A helical minibinder on a response regulator receiver domain

The surface covered by the binder lay toward the C-terminal end of a response regulator receiver protein from Nitrosopumilales. It comprised an exposed strand, the helices on either side and nearby loops, with hydrophobic side chains set among charged ones. The binder, a helical protein of 93 residues, met it mainly with its first and second helices. All structures and outcomes described here came from computational prediction, and none was measured in a laboratory.

Target sequence: MITAIVIDDDKNTVGVFSEYLELEGIEVIGKGYDGKEAVELYVKLNPDVIFLDVMMDGFDGLYALEKIREINNNANVIMVTADITEDTYKKMTGLKASAIIFKPYEIDALRKVIKDLVYLTKKI

Starting binder, the first parent sequence: SAKEIIEKFIRIAEDMIEYIKKYSEEQKKLAKLQALNALLFIRVQAEKFDDPDLDKIEKRAKELEEKVEKYAKNVDESLDYLRELIEYLKKFV

Backbone model:
């Protein structure tokens, strides 16, 4: 079973997103609310994937993406963002985000990312 | 094996094509972003392997990301770049 961490500064979003992941057969093993927690939980729990909101006060998602890539160049980091600007896109891809999910949540887009990740890893 | 991974990349890209075909031209910006997302995913996953064929695929995916970002103006053009990736991938299997 693929294990995940969910990071978003909105507790309701973490809850709802975690429910969707578990319905799709992904075990949520950690929940965090800023970029510093994201890095700490990643190191502590060693998940197969981390879902990481971009826009958070203080330590944001780009901070966390950069730090996690420094720790594990092969990390599966899925960015979740409401910001579809070219500038933000270039920052995420330059830091080697694995995929990007655009808010509001398109369920089919989320399922596609999950399906591709499960298909490629064959961790079952 | 590298061939098994590349076959998976082909299936991932083919599935994205079918996903994007559901978009209207009013949704062409979303089609472009999803095509970029498939290219990004394949590039980042290919980089994880120390294999000369996967290195070439990583580079090609990066080139196609740049082309989609700069030049894809409609749904069909976003699809065409994914088709170009698939034809390139098929050379390795």
């Amino acid at each position: 079973m693929i294990t995940a961490i969910v990071i978003d500064d909105d507790k309701n979003t973490v809850g709802v997103f975690s429910e969707y992941l578990e319905l799709e057969g992904i075990e949520v093993i950690g929940k965090g609310y800023d970029g510093k927690e994201a890095v700490e939980l990643y190191v502590k729990l060693n998940p197969d994937v981390i879902f990481l909101d971009v826009m958070m006060d203080g330590f944001d998602g780009l901070y966390a993406l950069e730090k996690i890539r420094e720790i594990n160049n092969n990390a599966n980091v899925i960015m979740v963002t409401a910001d579809i600007t070219e500038d933000t896109y270039k920052k995420m891809t330059g830091l080697k985000a694995s995929a990007i999910i655009f808010k509001p949540y398109e369920i089919d887009a989320l399922r596609k990312v999950i399906k591709d990740l499960v298909y490629l890893t064959k961790k079952i | 094996s590298a061939k098994e991974i590349i076959e998976k990349f082909i299936r991932i890209a083919e599935d994205m094509i079918e996903y994007i075909k559901k978009y209207s031209e009013e949704q062409k910006k979303l089609a472009k972003l999803q095509a970029l997302n498939a290219l990004l995913f394949i590039r980042v996953q290919a980089e994880k392997f120390d294999d000369p064929d996967l290195d070439k695929i990583e580079k090609r995916a990066k080139e196609l990301e740049e082309k989609v970002e700069k030049y894809a103006k409609n749904v069909d053009e976003s699809l065409d770049y994914l088709r170009e990736l698939i034809e390139y991938l098929k050379k390795f299997v």

The first trial combined L36W and K48L, and ranked far lower than the parent sequence. In the binder's second helix, L36 had rested on target Y89, while K48 had hydrogen-bonded to target N76 and the backbone of N74. No reliable binding mode was predicted. Leucine cannot donate those bonds and tryptophan needs more room, so either could have been responsible.

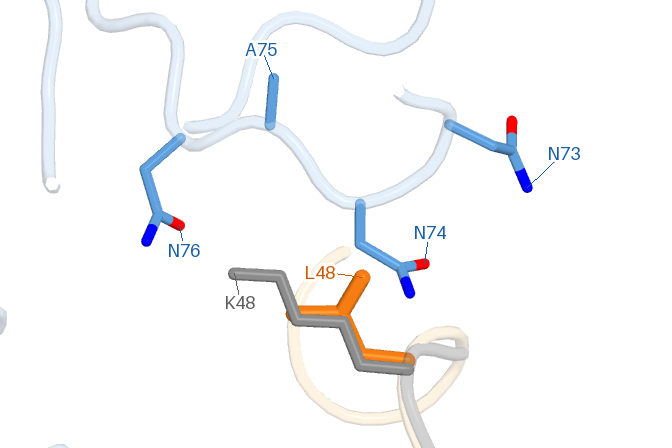
K48L near target N73, N74, A75 and N76, with the old side chain gray, the new one orange and target residues blue. In every panel, a dashed line is a polar contact in that particular model; the text counts only contacts that most of the models share.

K8M, V44K and K48Q together gave a poorer predicted binder. Binder K8, in the first helix, had lain against target Y119 and L120, and V44, in the second, against target K96. The binder now docked differently: M8 had no consistent partner, K44 met target D10, and Q48 grazed target M55. A lysine facing K96 may have disfavored the original arrangement.

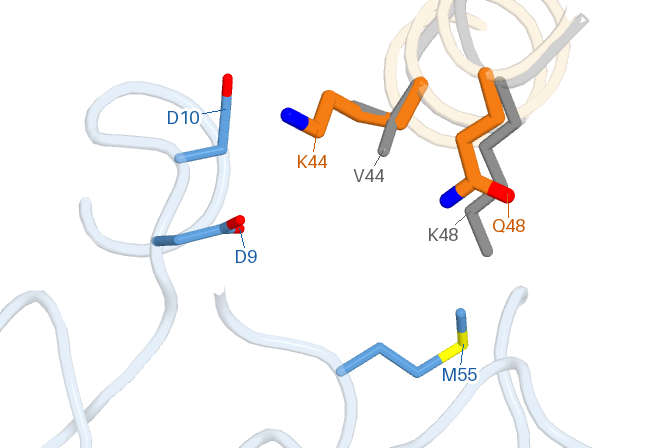
V44K and K48Q with target D9, D10 and M55, the old binder superimposed on the new pose.

The pair D15Y and L33V was expected to reduce affinity sharply. Binder D15, in the first helix, had formed salt bridges with target K112 and K115, and L33, in the second, had covered target I84 and F102. With the charge removed at one site and the side chain shortened at the other, the model could not place the binder with confidence.

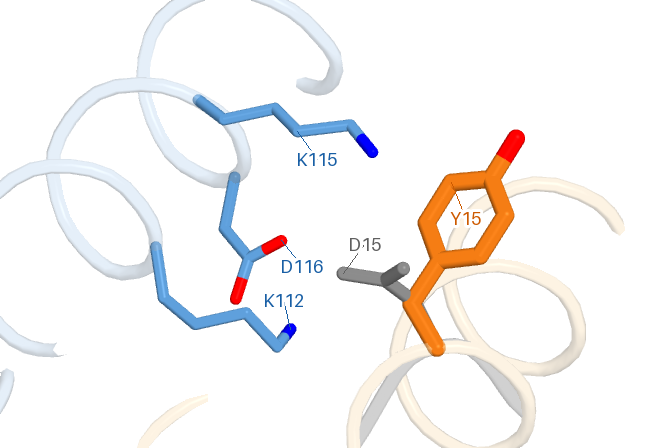
D15Y beside target K112, K115 and D116, the variant superimposed on the parent's pose.

A trial of E7R, Q34V and E65K, one in each helix, ranked much lower. Binder E7 had only brushed target Y119, Q34 target F102 and A109, and E65 target Y89. Such light contacts did not explain why the predicted complex became uncertain.

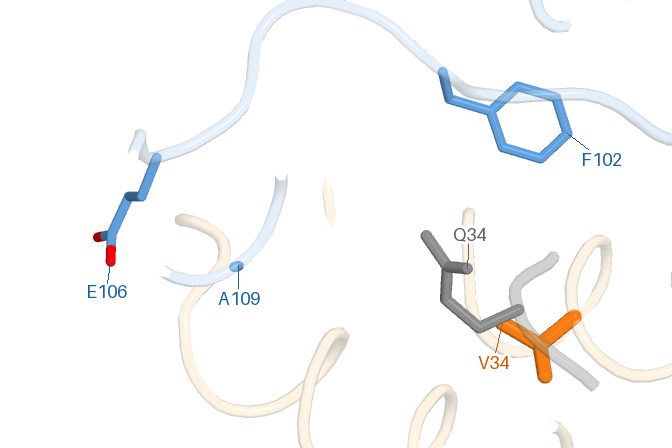
Q34V near target F102, E106 and A109.

With I12K, L30Y and F41I, the design became a far poorer predicted binder. Binder I12, in the first helix, had lain against target D116 and Y119, while L30, in the second, had scarcely reached target E106. Further along, binder F41 had nestled against target D116, L117 and L120. No dependable pose remained, perhaps because isoleucine could not fill the space of the ring.

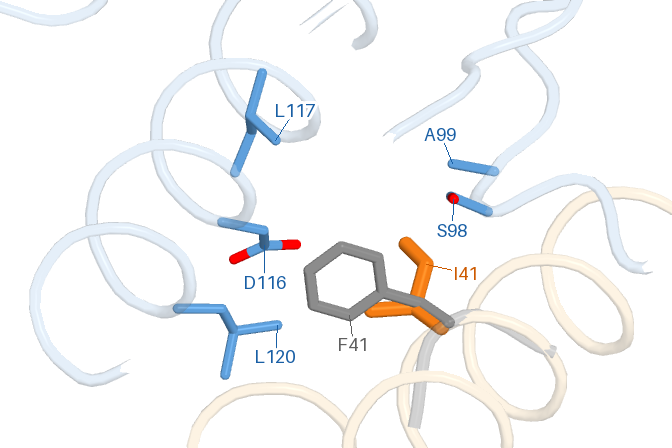
F41I with target S98, A99, D116, L117 and L120.

The first-helix replacements E4D, I12R and D15R left the ranking about the same. Binder D4 now grazed target Y119 and K123, and R12 touched target V113 and D116 only lightly. R15 exchanged the aspartate's salt bridges to the target lysines for one to target D116, which binder K8 also engaged. This mixed-charge surface apparently offered a partner for either sign. The parent sequence was kept.

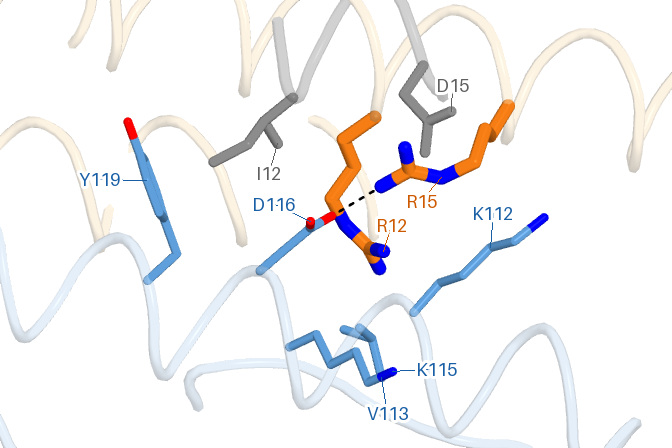
I12R and D15R with target K112, V113, K115, D116 and Y119.

E7I with E47L was expected to leave affinity essentially unchanged. Binder position 7 gave up its faint contact with target Y119. In the second helix, L47 still lay against target K96 but lacked the glutamate's salt bridge. That ion pair seemed dispensable, as solvent-exposed ones often are, though the variant was not adopted.

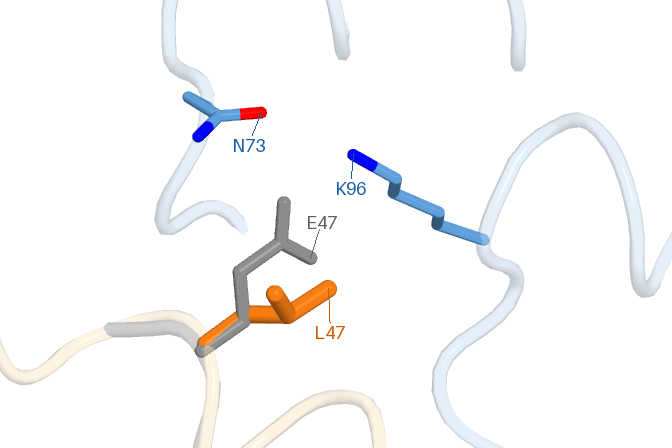
E47L near target N73 and K96.

The trial of K29L, E47T and K48R, all in the second helix, ranked level with the parent sequence, which stayed in place. Binder L29 came just within reach of target I84, and T47 hydrogen-bonded to target K96. R48 kept contact with target N74 without the lysine's hydrogen bonds, suggesting that a long, basic side chain could suffice there.

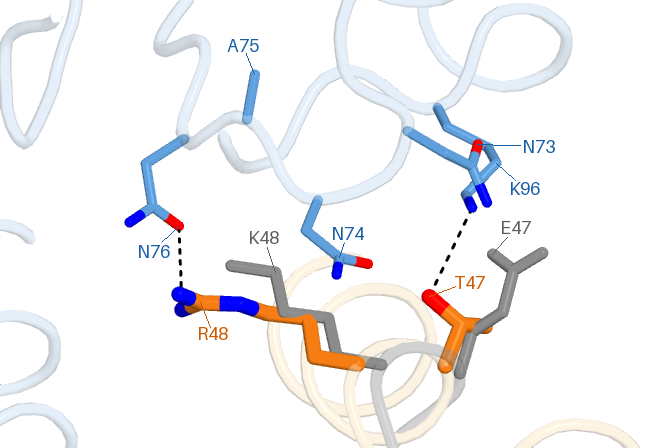
K48R and E47T with target N73, N74, A75, N76 and K96.

Combining F41K and E65T produced a much poorer predicted binder. Binder E65 had hardly touched target Y89, whereas F41 had been lodged against target L117 and L120. The model found no convincing complex. Placing a charge against those leucines was the likelier cause, even with target D116 nearby.

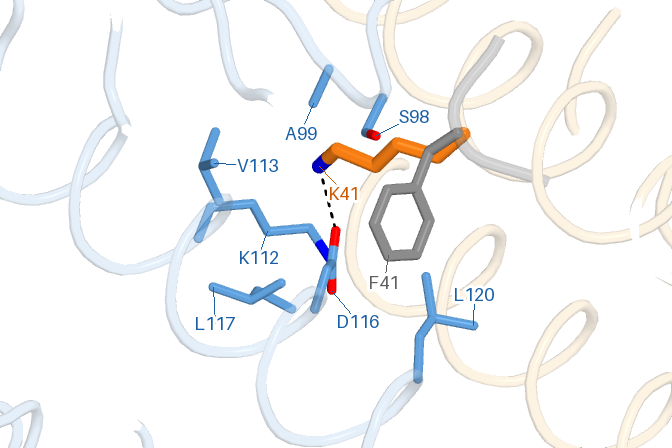
F41K with target S98, A99, K112, V113, D116, L117 and L120.

F9R and E47D were together expected to reduce affinity greatly, and no pose could be trusted. Binder F9, in the first helix, had shared target L120 with F41. Because position 47 had already tolerated leucine and threonine, suspicion fell mainly on the arginine in this hydrophobic cluster.

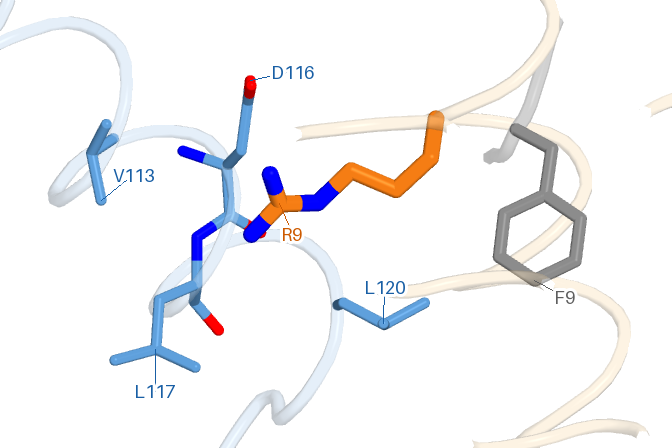
F9R with target V113, D116, L117 and L120, the variant superimposed on the parent's pose.

The variant carrying I12T and M16R ranked far lower, with its placement unresolved. Binder I12 had covered target D116 and Y119, and M16, a turn further along, had leaned on target K112. Arginine could have repelled that lysine, and threonine offered less nonpolar surface.

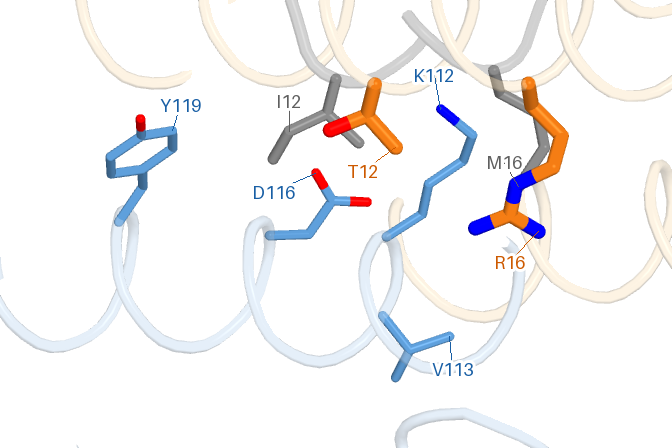
I12T and M16R with target K112, V113, D116 and Y119.

I12N, D15Y and Y19N likewise made a far poorer predicted binder. Binder Y19 had hydrogen-bonded to target E106 and the backbone of A109, so all three replacements altered the first helix's contacts with the target. No credible pose emerged. Tyrosine at position 15 had now accompanied two steep falls, but never alone.

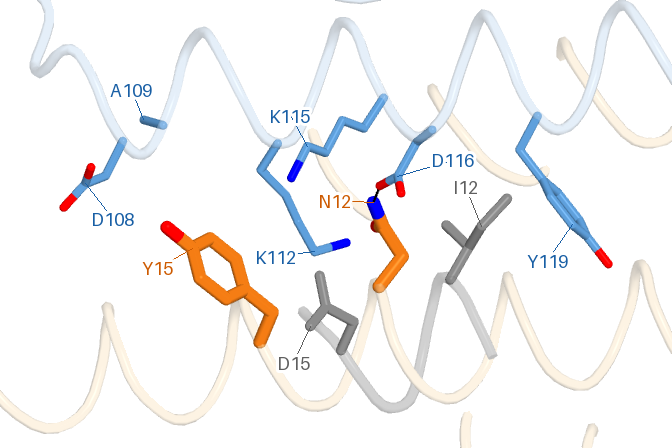
D15Y and I12N with target D108, A109, K112, K115, D116 and Y119.

A trial of I5M, L40A and E47D was expected to reduce affinity substantially. Binder M5 gained contact with target I124, and D47 preserved the salt bridge to target K96. In the middle of the second helix, however, L40 had spanned target T93, A97, S98 and I100, while alanine only skimmed S98. The lost packing was the most plausible explanation.

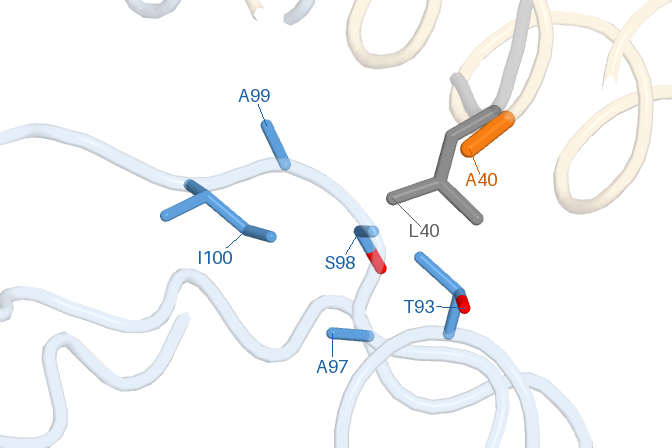
L40A with target T93, A97, S98, A99 and I100.

K8Y with L33F ranked higher. Binder Y8 kept the lysine's contacts with target Y119 and L120, and added packing and a hydrogen bond to target D116. F33 extended the leucine's coverage of target I84 and F102 to Y89 and I100. Binder E4 also gained a salt bridge to target K123. Both rings appeared to fit broad patches, although their contributions could not be separated. This design became the parent sequence.

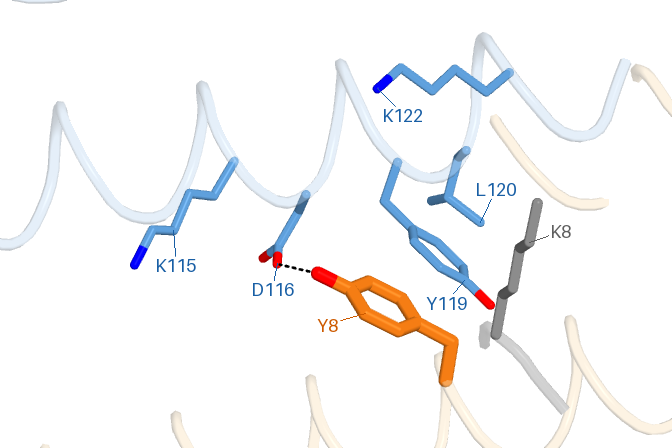
K8Y with target K115, D116, Y119, L120 and K122.

Y8F and F33M, made on that new parent, gave a much poorer predicted binder. Binder F8 retained the tyrosine's packing but, lacking a hydroxyl, lost the hydrogen bond to target D116. M33 still touched target Y89 and F102 but no longer I84 or I100. The missing hydroxyl, the missing ring at 33, or both may have mattered.

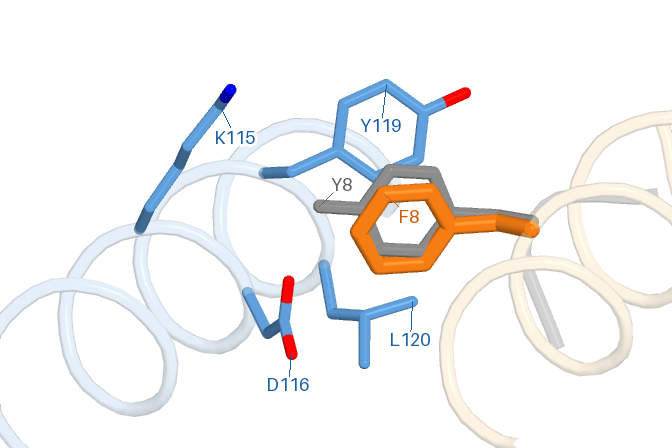
Y8F with target K115, D116, Y119 and L120.

Y19A, L30M and F33Y were jointly expected to enhance affinity, and were carried into the parent sequence. Alanine removed binder Y19's hydrogen bond to target E106, but binder Q27 supplied another. M30 reached target I84 as well as F102, which the leucine had touched. Y33 kept target Y89 and F102 while releasing I84 and I100. Since M33 had contacted the same residues, the ring itself or the help from M30 may have counted.

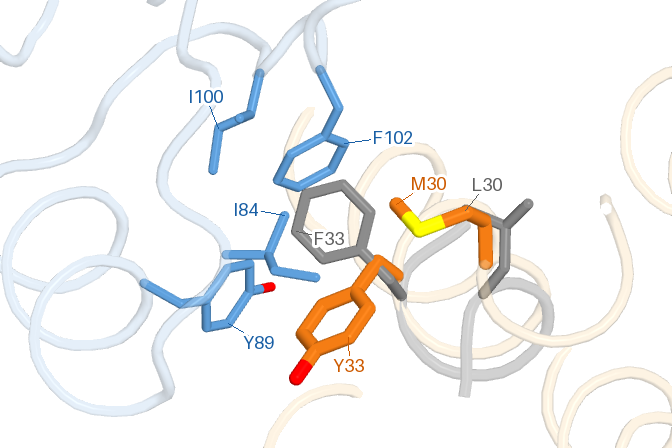
F33Y and L30M with target I84, Y89, I100 and F102.

The combination of Y33H, L40F and E47I ranked lower than this parent sequence. Binder H33 left target Y89 and F102 for E86. F40 lay on target K96 and A97, losing the leucine's hold on T93 and I100, and I47 lost touch with K96. Histidine was perhaps too polar for its patch, and phenylalanine too bulky for its own.

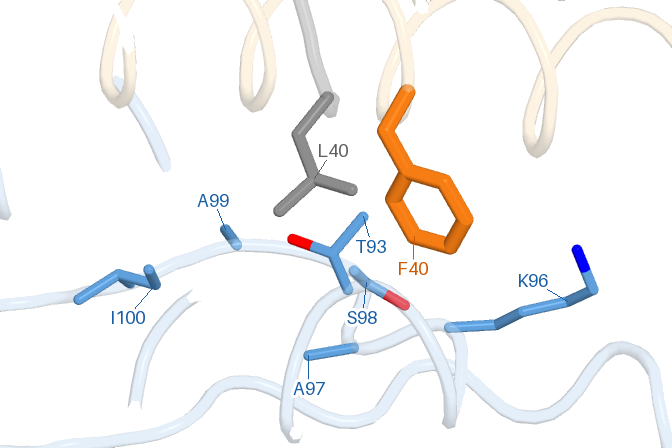
L40F with target T93, K96, A97, S98, A99 and I100.

The best design overall thus differed from the start by K8Y, Y19A, L30M and L33Y. It ranked far higher than the starting binder, and its interface was predicted with confidence.

Final binder sequence: SAKEIIEYFIRIAEDMIEAIKKYSEEQKKMAKYQALNALLFIRVQAEKFDDPDLDKIEKRAKELEEKVEKYAKNVDESLDYLRELIEYLKKFV

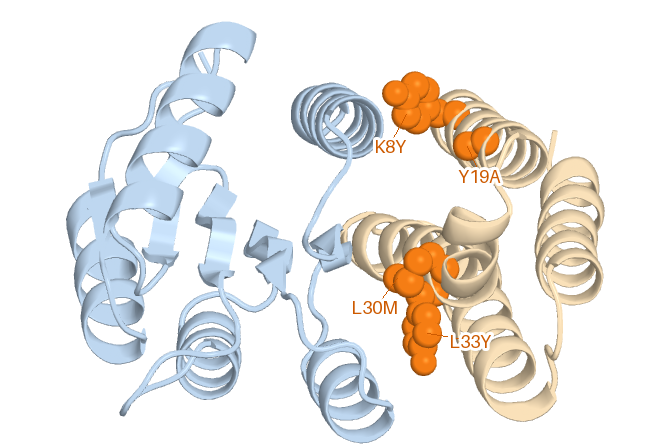
The whole final complex, with the target pale blue, the binder pale orange and side chains that differ from the start as orange spheres.

Since replacements always came in groups, the preferences at single positions remained inferences. The predictions favored a hydrophobic core, with binder F9 and F41 against target L120 and a leucine at binder position 40 over target T93, A97 and I100. On one side, they favored tyrosine at position 8, combining packing with a hydrogen bond to target D116. On the other, they favored phenylalanine or tyrosine at 33 against target Y89 and F102, with methionine at 30 reaching target I84. Binder L36 on target Y89, and N37, hydrogen-bonded to the backbone of target I100, persisted in the best design.

The polar rim was more permissive. Binder position 48 was best served by lysine or arginine near target N74, position 15 accepted either charge in a suitable context, and neither the salt bridge at 47 nor the tyrosine at 19 appeared essential. The predictions argued against charges at 9 or 41, a much smaller or larger residue at 40, short polar residues at 12, and giving up the large aromatic ring at 33.